Minibinder variants against Enterococcus 2-C-methyl-D-erythritol 2,4-cyclodiphosphate synthase

The target is 2-C-methyl-D-erythritol 2,4-cyclodiphosphate synthase from Enterococcus.

Target sequence: MLRIGQGYDLHPLVLHRPLILGGVTLSHPKKLGLAGVTDGDCLTHAIIDAILGAAGLGDIGQMFPATDETVQNANSTHLLATVLQKAWSLGFTIHNIDCTILAEQPKLADSIPKMRQVLCEICQLEENLLSIKATTMEHLGPVGRNEAIAALAVTLLENNSKEAIR

Starting binder sequence: NREERIRELLEQMKEVKEEMGIVQAAYEEVKKGDDEESKEKAQELEYEMMLLELRFARLQHKLRQVINQ

Computed backbone of the complex, before any changes:
Amino acid sequence: MLRIGQGYDLHPLVLHRPLILGGVTLSHPKKLGLAGVTDGDCLTHAIIDAILGAAGLGDIGQMFPATDETVQNANSTHLLATVLQKAWSLGFTIHNIDCTILAEQPKLADSIPKMRQVLCEICQLEENLLSIKATTMEHLGPVGRNEAIAALAVTLLENNSKEAIR
Amino acid sequence: NREERIRELLEQMKEVKEEMGIVQAAYEEVKKGDDEESKEKAQELEYEMMLLELRFARLQHKLRQVINQ
């Protein structure tokens, strides 16, 4: 049985926070980083939601409520690891992941290969099975005004186990 | 053959467990330090442990698929 899932996440850009995307720390030309209860890594969060959606397990907020002390300032790659172990335990295999980052700044082209490497290591995927693309918002809206970064992820999962339907 | 595949997966899992023990011992030693260098090394070992745990979980998943074929 094949299943598709998608995730979308947006975090505000603020001063005095590191900029983390796909588990990689980046530099913003205006010294901005992503706000959030966690480390604000919206790309990793979108991937988490895509996996949870395909597996029928709800979303990141249901699995990791903001009221949980372990979620405060959590490393989002550790949250992804928890989600992967859950999905595998239910019999799911990830076929591929396709991502888009929506950001006016910084330029992401030089950082994307490292993000792919980090995320593929965690997801246990060959690098050609995880794609990361970036686009601006043409100076329109909150992303175009450098007020936020957003990410979208889509994944294809497979489960041939009857127990995974539950 | 299926039996050979199971044996290979069990051997890989055993190797991962051994590596996890080595990393855990190194982490326990480094965590005794309180300086910035010790804290950075501890974070690196925590991340390495996470990757090993994922590798072990993925091998368990593959093993379940082979057994249930």

Every structure and outcome here is a computed prediction, and none has been tested at the bench.

1. The mutation p.Glu46Ser, in the binder's second helix, is predicted to be harmless, ranking about level with the starting design. The glutamate has no consistent contact with the target, and the serine only grazes target His78. Further along the helix, binder Ala57 loses its contact with target Gln85, at no apparent cost. Position 46 seems to lie at the rim of the interface, where neither the charge nor the length of glutamate counts for much. The starting design remains the baseline.

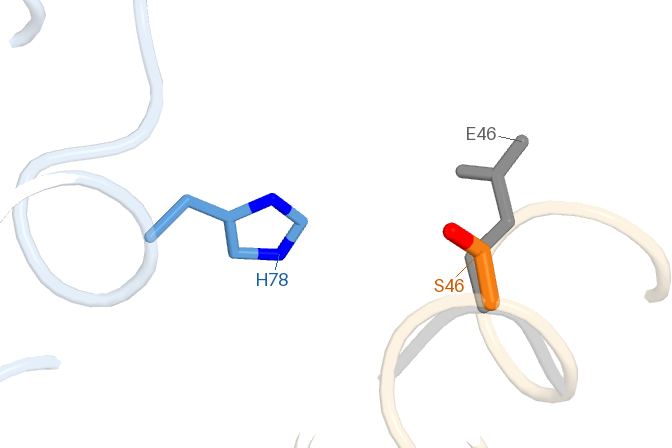
Binder mutation p.Glu46Ser near target His78, with the old side chain in gray, the new one in orange and target residues in blue. The close-ups each come from a single predicted structure, whose polar contacts are dashed; the text follows the consensus of the predictions, so the two can differ.

2. With p.Leu54Ala and p.Phe56Tyr together, the design ranks far worse, and the complex can no longer be modelled with confidence. In the baseline, binder Leu54 rests on a largely nonpolar surface formed by the target's helical residues Ala81, Leu84, Gln85, Trp88 and Ile122, whereas binder Phe56 makes no sustained contact. Cutting the leucine back to a methyl group would leave much of that surface uncovered, which makes it the likelier cause. The tyrosine is not tested separately, though, and could contribute. Neither mutation is kept.

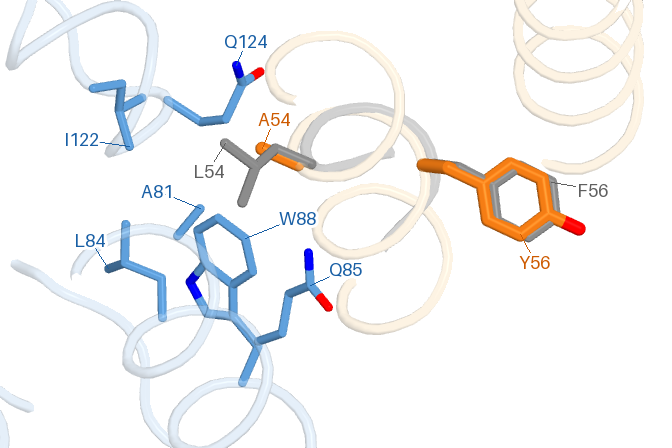
Binder mutations p.Leu54Ala and p.Phe56Tyr, with target Ala81, Leu84, Gln85, Trp88, Ile122 and Gln124.

3. The variant p.Gln65Leu ranks better than the baseline. Near the end of the second helix, binder Gln65 forms a hydrogen bond with Thr93 on a target strand. Leucine cannot make that bond and instead lies against target Asn160, in a loop. A hydrogen bond at the edge of an interface competes with water and may be worth little, so a plausible reading is that a nonpolar contact serves better here. Leucine also suits a helix well. This variant becomes the baseline.

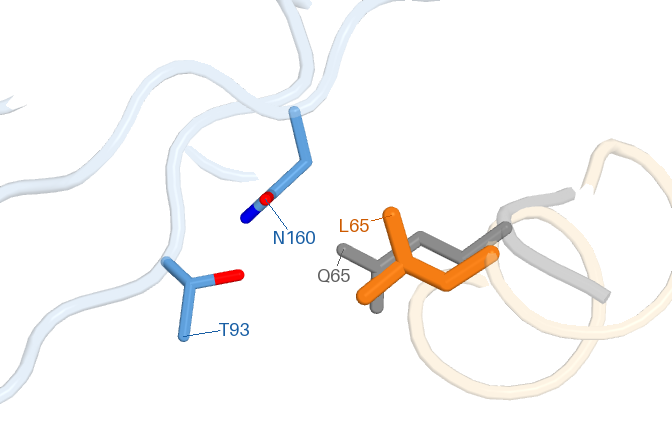
Binder mutation p.Gln65Leu beside target Thr93 and Asn160.

4. Introducing p.Ala57Gln is predicted to be harmful. The binder's glutamine meets the same target residues as the alanine, Gln85 and Trp88, so the longer side chain finds no new partner. Changes appear elsewhere: binder Arg55 picks up a contact with target Gln124, but binder Met50 loses target Ile122 and binder Leu54 loses target Leu84. This suggests that the extra bulk nudges the helix away from its hydrophobic contacts, and that alanine suits the position because it lets the helices sit close together. Ala57 stays.

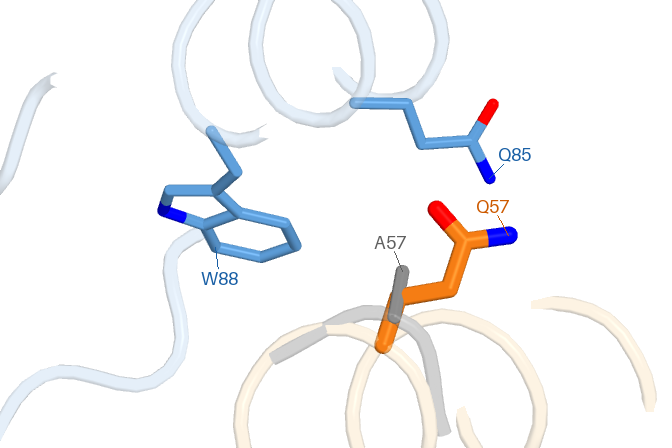
Binder mutation p.Ala57Gln facing target Gln85 and Trp88.

5. Combining p.Leu51Phe with p.Gln69Ile gives a variant that ranks far worse. Binder Leu51, in the second helix, sits against Glu121 and Ile122 on a target helix, and the phenylalanine reaches those same residues. At the binder's C-terminus, Gln69 only brushes target Lys162, and the isoleucine has no lasting contact. These small differences do not explain so large a drop. A rigid aromatic ring may fit less well than leucine, but the effects of the two mutations cannot be separated. Both are discarded.

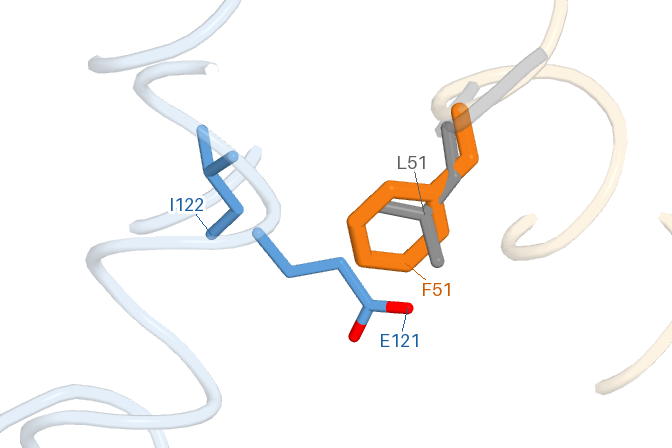
Binder mutation p.Leu51Phe with target Glu121 and Ile122.

6. On its own, p.Leu54Thr is predicted to be helpful. The binder gives up the leucine's broad contact with the target, including Leu84 and Ile122. The threonine still lies against target Trp88 and adds a hydrogen bond to target Gln85, while binder Met50 gains a contact with target Thr77. Threonine offers both a methyl group and a hydroxyl, which may suit a spot where an aromatic ring and an amide are neighbours. Alanine could not supply that hydrogen bond, so covering nonpolar surface is probably only part of what matters here. The baseline now carries Thr54 and Leu65.

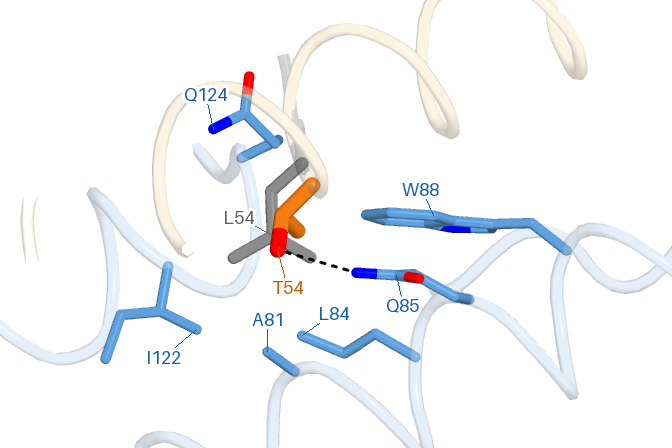
Binder mutation p.Leu54Thr among target Ala81, Leu84, Gln85, Trp88, Ile122 and Gln124.

7. The pair p.Leu51Asn and p.Gln69Leu ranks far worse than the baseline. The binder is modelled in a different pose, in which its Asn51 hydrogen-bonds to target Asn73 and the leucine's contacts with target Glu121 and Ile122 are gone. Binder Leu69 finds no regular partner, replacing a glutamine that only skimmed target Lys162. The new hydrogen bond belongs to another arrangement altogether and should not be read as a gain at the original site. Loss of the hydrophobic side chain at 51 is the more natural suspect, although this variant does not isolate it. The baseline is unchanged.

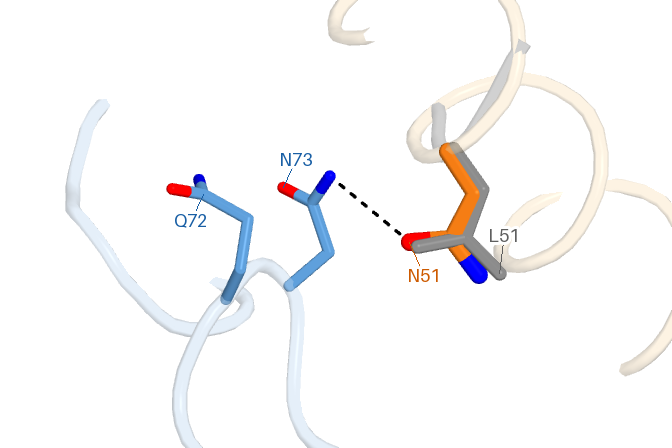
Binder mutation p.Leu51Asn near target Gln72 and Asn73, with the old binder laid onto the new pose.

8. The single mutation p.Leu51Gly is predicted to be very harmful, and no reliable placement of the binder emerges. Glycine leaves nothing to cover target Glu121 and Ile122, and its flexible backbone tends to destabilize a helix. Either effect could contribute. With no second mutation involved, the loss can be assigned to binder position 51, and the leucine is retained.

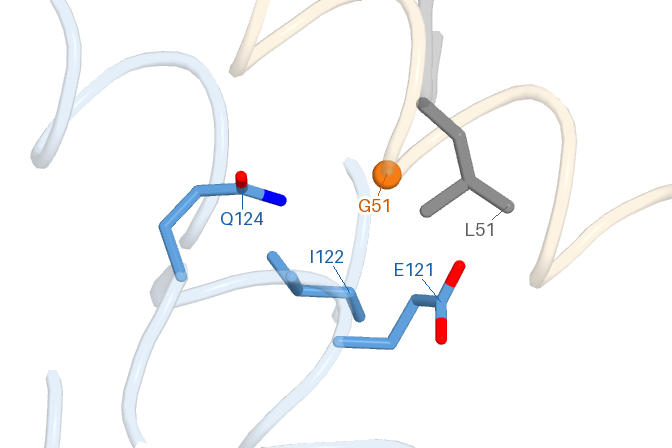
Binder mutation p.Leu51Gly, with target Glu121, Ile122 and Gln124.

9. A variant carrying p.Leu51His and p.Arg58Ile ranks far worse. Its docking is too uncertain for new contacts to be read. In the baseline, binder Leu51 covers target Glu121 and Ile122, and binder Arg58, two helical turns along, lies against target Trp88 and the loop residue Gln124. Histidine is more polar than leucine and differently shaped, while the short, branched isoleucine may lack arginine's reach. Either change could weaken the predicted interface, and neither is carried forward.

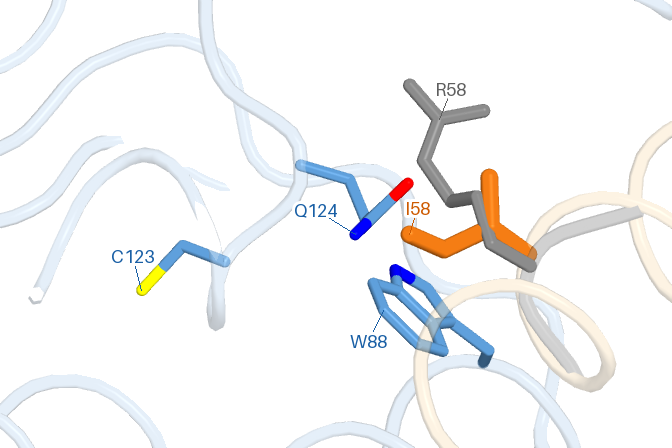
Binder mutation p.Arg58Ile near target Trp88, Cys123 and Gln124, with the variant laid onto the earlier design's pose.

10. Tried on the baseline containing Thr54 and Leu65, p.Glu46Ser leaves the ranking essentially unchanged. Here both the binder's glutamate and the serine that replaces it make only glancing contact with target His78. As in the first variant, the position appears to contribute little, and the baseline keeps Glu46.

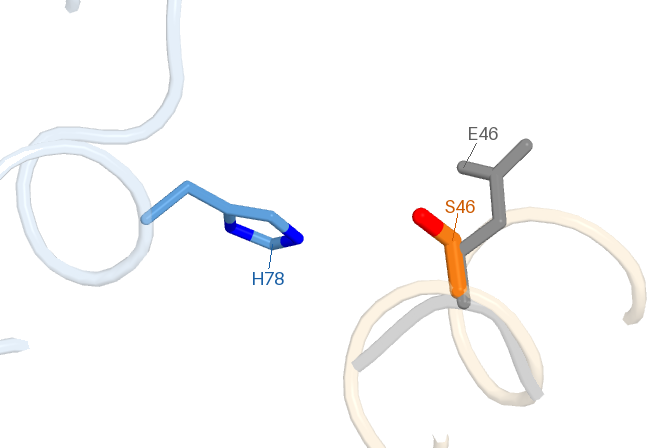
Binder mutation p.Glu46Ser alongside target His78.

11. Together, p.Met50Leu and p.Leu51Met are predicted to be strongly harmful. Binder Met50 spans target Thr77, His78, Ala81 and Ile122, whereas leucine at that position reaches only His78 and Ala81. Next door, methionine at binder position 51 keeps target Ile122 but loses Glu121. The swap preserves the binder's composition and overall hydrophobicity, so shape is the likely issue: the long, flexible methionine seems to suit one site and the branched leucine the other. How the loss divides between them is unknown, and both original residues stay.

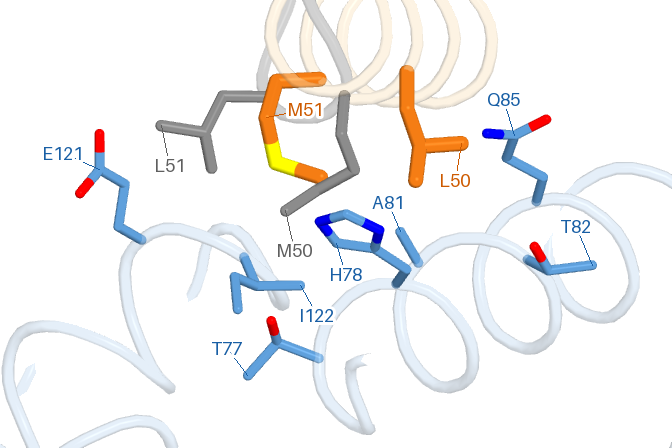
Binder mutations p.Met50Leu and p.Leu51Met, with target Thr77, His78, Ala81, Thr82, Gln85, Glu121 and Ile122.

12. With p.Glu46Ser and p.Arg58Tyr, the design ranks better. Binder Ser46, like the glutamate, makes only marginal contact with target His78, and binder Tyr58 lies against target Trp88 and Gln124 just as the arginine does. Because the serine alone makes no difference on this same baseline, the tyrosine probably accounts for the gain. Its partners are unchanged, so the explanation is an inference: a flat aromatic ring may fit against the tryptophan and the glutamine amide more snugly than a flexible, charged chain. Both mutations join Thr54 and Leu65 in the new baseline.

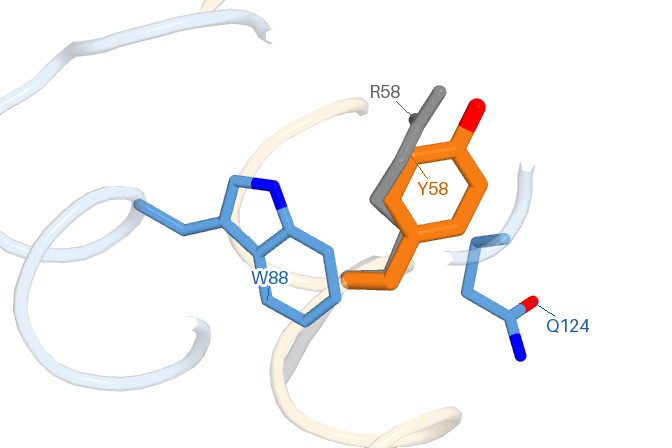
Binder mutation p.Arg58Tyr with target Trp88 and Gln124.

13. Pairing p.Leu51Lys with the reversion p.Tyr58Arg produces a variant that ranks far worse. The binder's lysine stays against target Glu121 and forms a salt bridge with it, but loses target Ile122. The restored binder Arg58 contacts target Trp88 and Gln124, while binder Arg55 loses a hydrogen bond that it makes to Gln124 in the baseline. Giving up the tyrosine presumably explains part of the drop. Even so, the salt bridge does not rescue the variant, which fits the idea that position 51 needs a nonpolar fit to Ile122 more than a charge to match Glu121. The baseline stands.

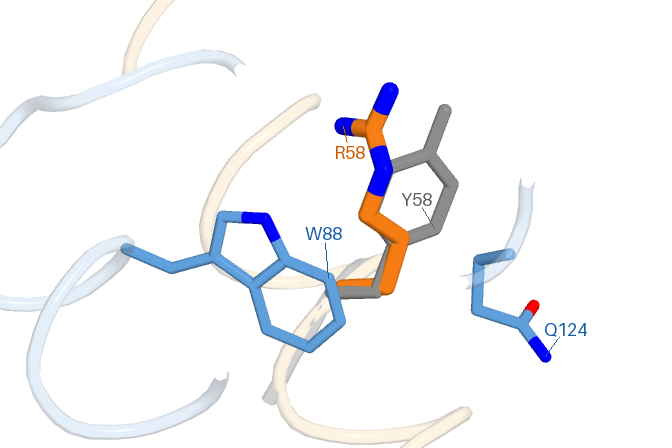
Binder mutation p.Tyr58Arg next to target Trp88 and Gln124.

14. The conservative mutation p.Arg55Lys is predicted to be harmless, with no real change in rank. Binder Arg55 both lies against target Gln124 and hydrogen-bonds to it. Lysine keeps the contact and the positive charge but loses the hydrogen bond. That bond therefore seems dispensable, at least when another long, basic side chain takes arginine's place. With nothing gained, Arg55 remains.

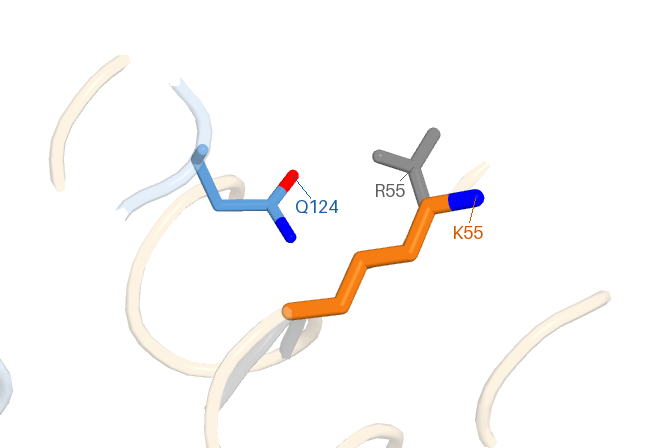
Binder mutation p.Arg55Lys beside target Gln124.

15. The combination of p.Leu51Ala and p.Tyr58Arg ranks far worse, and the binder has no trustworthy docked position. The baseline contacts at stake are those of binder Leu51 with target Glu121 and Ile122, and of binder Tyr58 with target Trp88 and Gln124. Earlier baselines dock with arginine at 58, so the reversion alone is an unlikely explanation. Alanine favours helices, which suggests that the trouble at 51 is the missing side-chain bulk, and that the glycine result is not just a matter of backbone flexibility. Neither mutation is adopted.

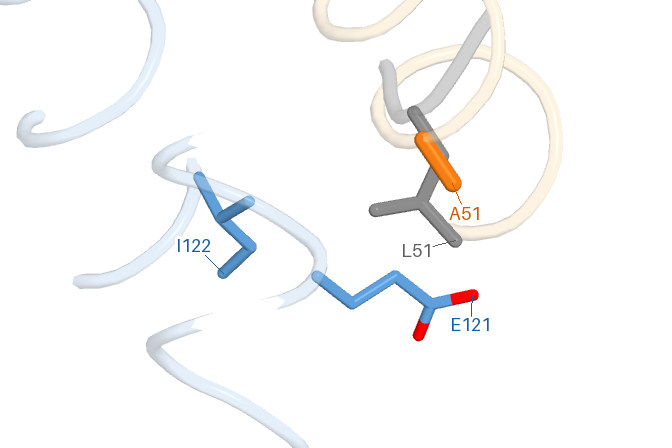
Binder mutation p.Leu51Ala near target Glu121 and Ile122, with the variant laid onto the earlier design's pose.

16. Making p.Leu51Val and p.Thr54Trp at once is predicted to be very harmful, and the modelled complex is too uncertain to interpret. In this baseline, binder Thr54 nestles against target Ala81 and Trp88 and hydrogen-bonds to Gln85. Tryptophan is far larger and may not fit between the helices. Valine is hydrophobic but shorter than binder Leu51, so it may fall short of target Glu121 and Ile122. Both explanations are plausible, and this variant cannot distinguish them. Leu51 and Thr54 are kept.

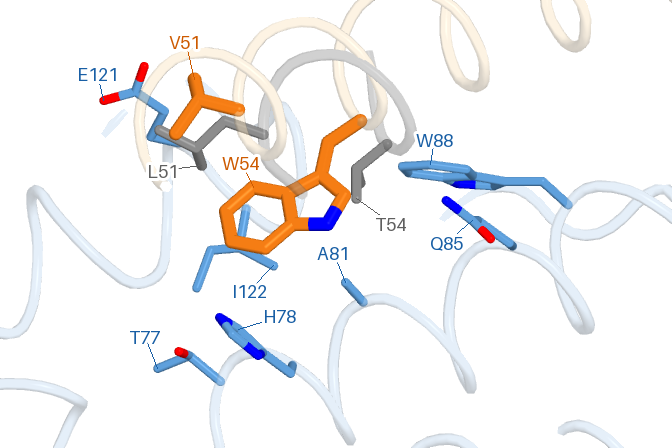
Binder mutations p.Thr54Trp and p.Leu51Val, with target Thr77, His78, Ala81, Gln85, Trp88, Glu121 and Ile122.

17. The variant p.Arg64Lys ranks about the same as the baseline. Binder Arg64 donates a hydrogen bond to the backbone of target Trp88, near the end of a target helix. Lysine loses this bond and only lightly touches target Ser89. The interaction looks attractive in the structure but apparently adds little, perhaps because water can readily replace it. The baseline retains the arginine.

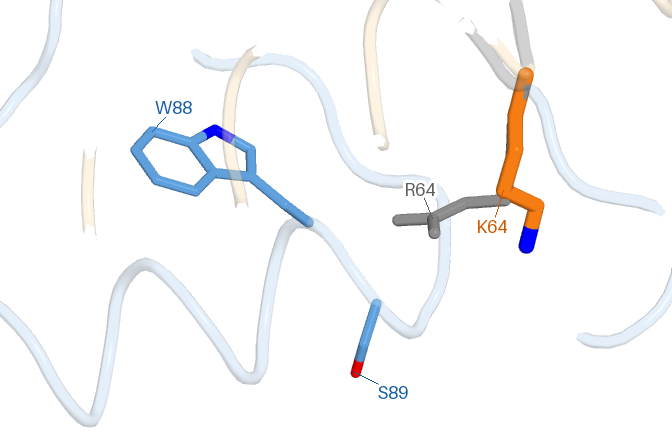
Binder mutation p.Arg64Lys near target Trp88 and Ser89.

18. Taken together, p.Arg55Lys and p.Arg64Asn are predicted to be harmless, leaving the rank much as it is. Binder Lys55 again rests against target Gln124 without a hydrogen bond. Binder Asn64 loses the bond to the backbone of target Trp88 and makes no persistent contact in its place. The design thus tolerates losing both arginines' hydrogen bonds, and position 64 seems to need neither a long side chain nor a positive charge. The baseline does not change.

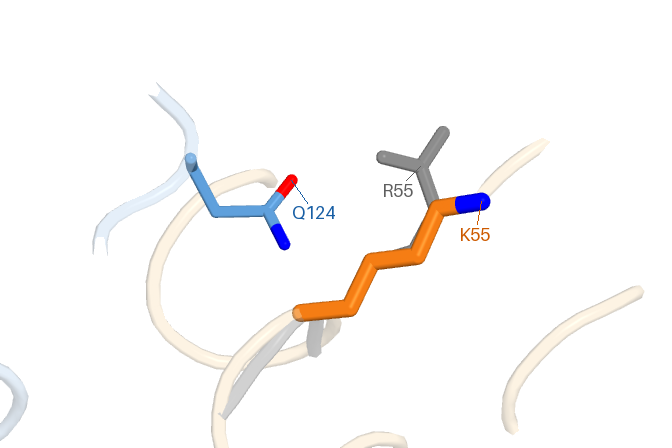
Binder mutation p.Arg55Lys against target Gln124.

19. By itself, p.Leu51Asn ranks far worse. The binder's asparagine makes only faint contact with target Glu121 and Ile122, and neighbouring binder Met50 loses target Thr77. Asparagine branches at the same point as leucine but ends in a polar amide, so it probably makes a poor partner for the isoleucine, and the disturbance appears to spread to the adjacent contact. On this baseline the mutation needs no accompanying change at position 69 to cause a large drop. It is not kept.

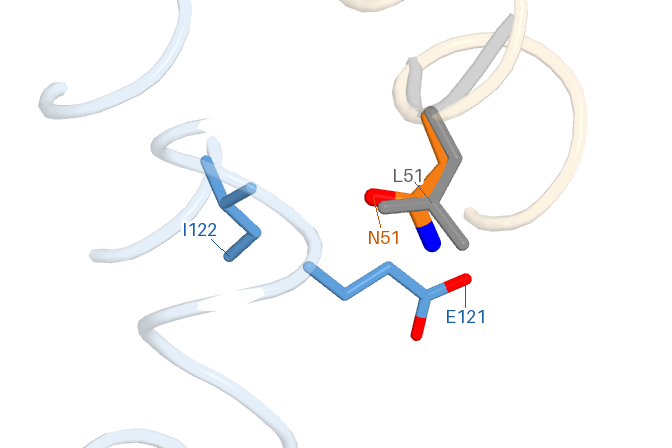
Binder mutation p.Leu51Asn facing target Glu121 and Ile122.

The best design overall is variant 12, which carries p.Glu46Ser, p.Leu54Thr, p.Arg58Tyr and p.Gln65Leu. It ranks far better than the starting design, and its interface is predicted with confidence.

Final binder sequence: NREERIRELLEQMKEVKEEMGIVQAAYEEVKKGDDEESKEKAQELSYEMMLLETRFAYLQHKLRLVINQ

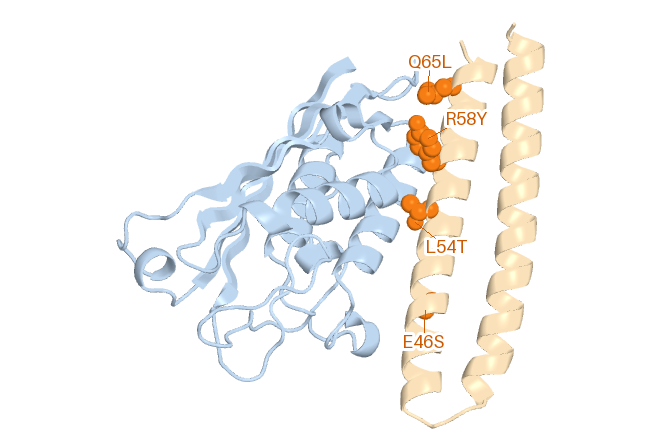
The whole final complex, with the target in pale blue, the binder in pale orange and the side chains that differ from the start as orange spheres.

The predictions favor a binder that lays one helix across the target surface running from His78 to Trp88 and over to Ile122 and Gln124. At one end they favor well-fitted hydrophobic side chains: binder Met50 reaching across target Thr77, His78, Ala81 and Ile122, and binder Leu51 against target Glu121 and Ile122. Every variant that replaces Leu51 ranks far worse, whether the substitute is small, polar, charged or another hydrophobic residue, although only glycine and asparagine are tested alone.

Around target Trp88, the predictions favor a compact threonine at binder position 54 that can hydrogen-bond to target Gln85, a small alanine at 57, and an aromatic tyrosine at 58 that also meets target Gln124. At the far end, leucine at binder position 65 is preferred to glutamine. Binder His61 hydrogen-bonds to target Thr93 and to the backbone of Trp88 and Phe92, and binder Tyr47 lies against target His78, but neither is mutated, so their importance is untested. Binder positions 46, 55 and 64 tolerate the polar replacements tried.

The changes to avoid, by these predictions, are replacing Leu51, exchanging it with Met50, and enlarging Ala57 to glutamine. Alanine and tryptophan at 54 also look risky, though each is seen only alongside another mutation.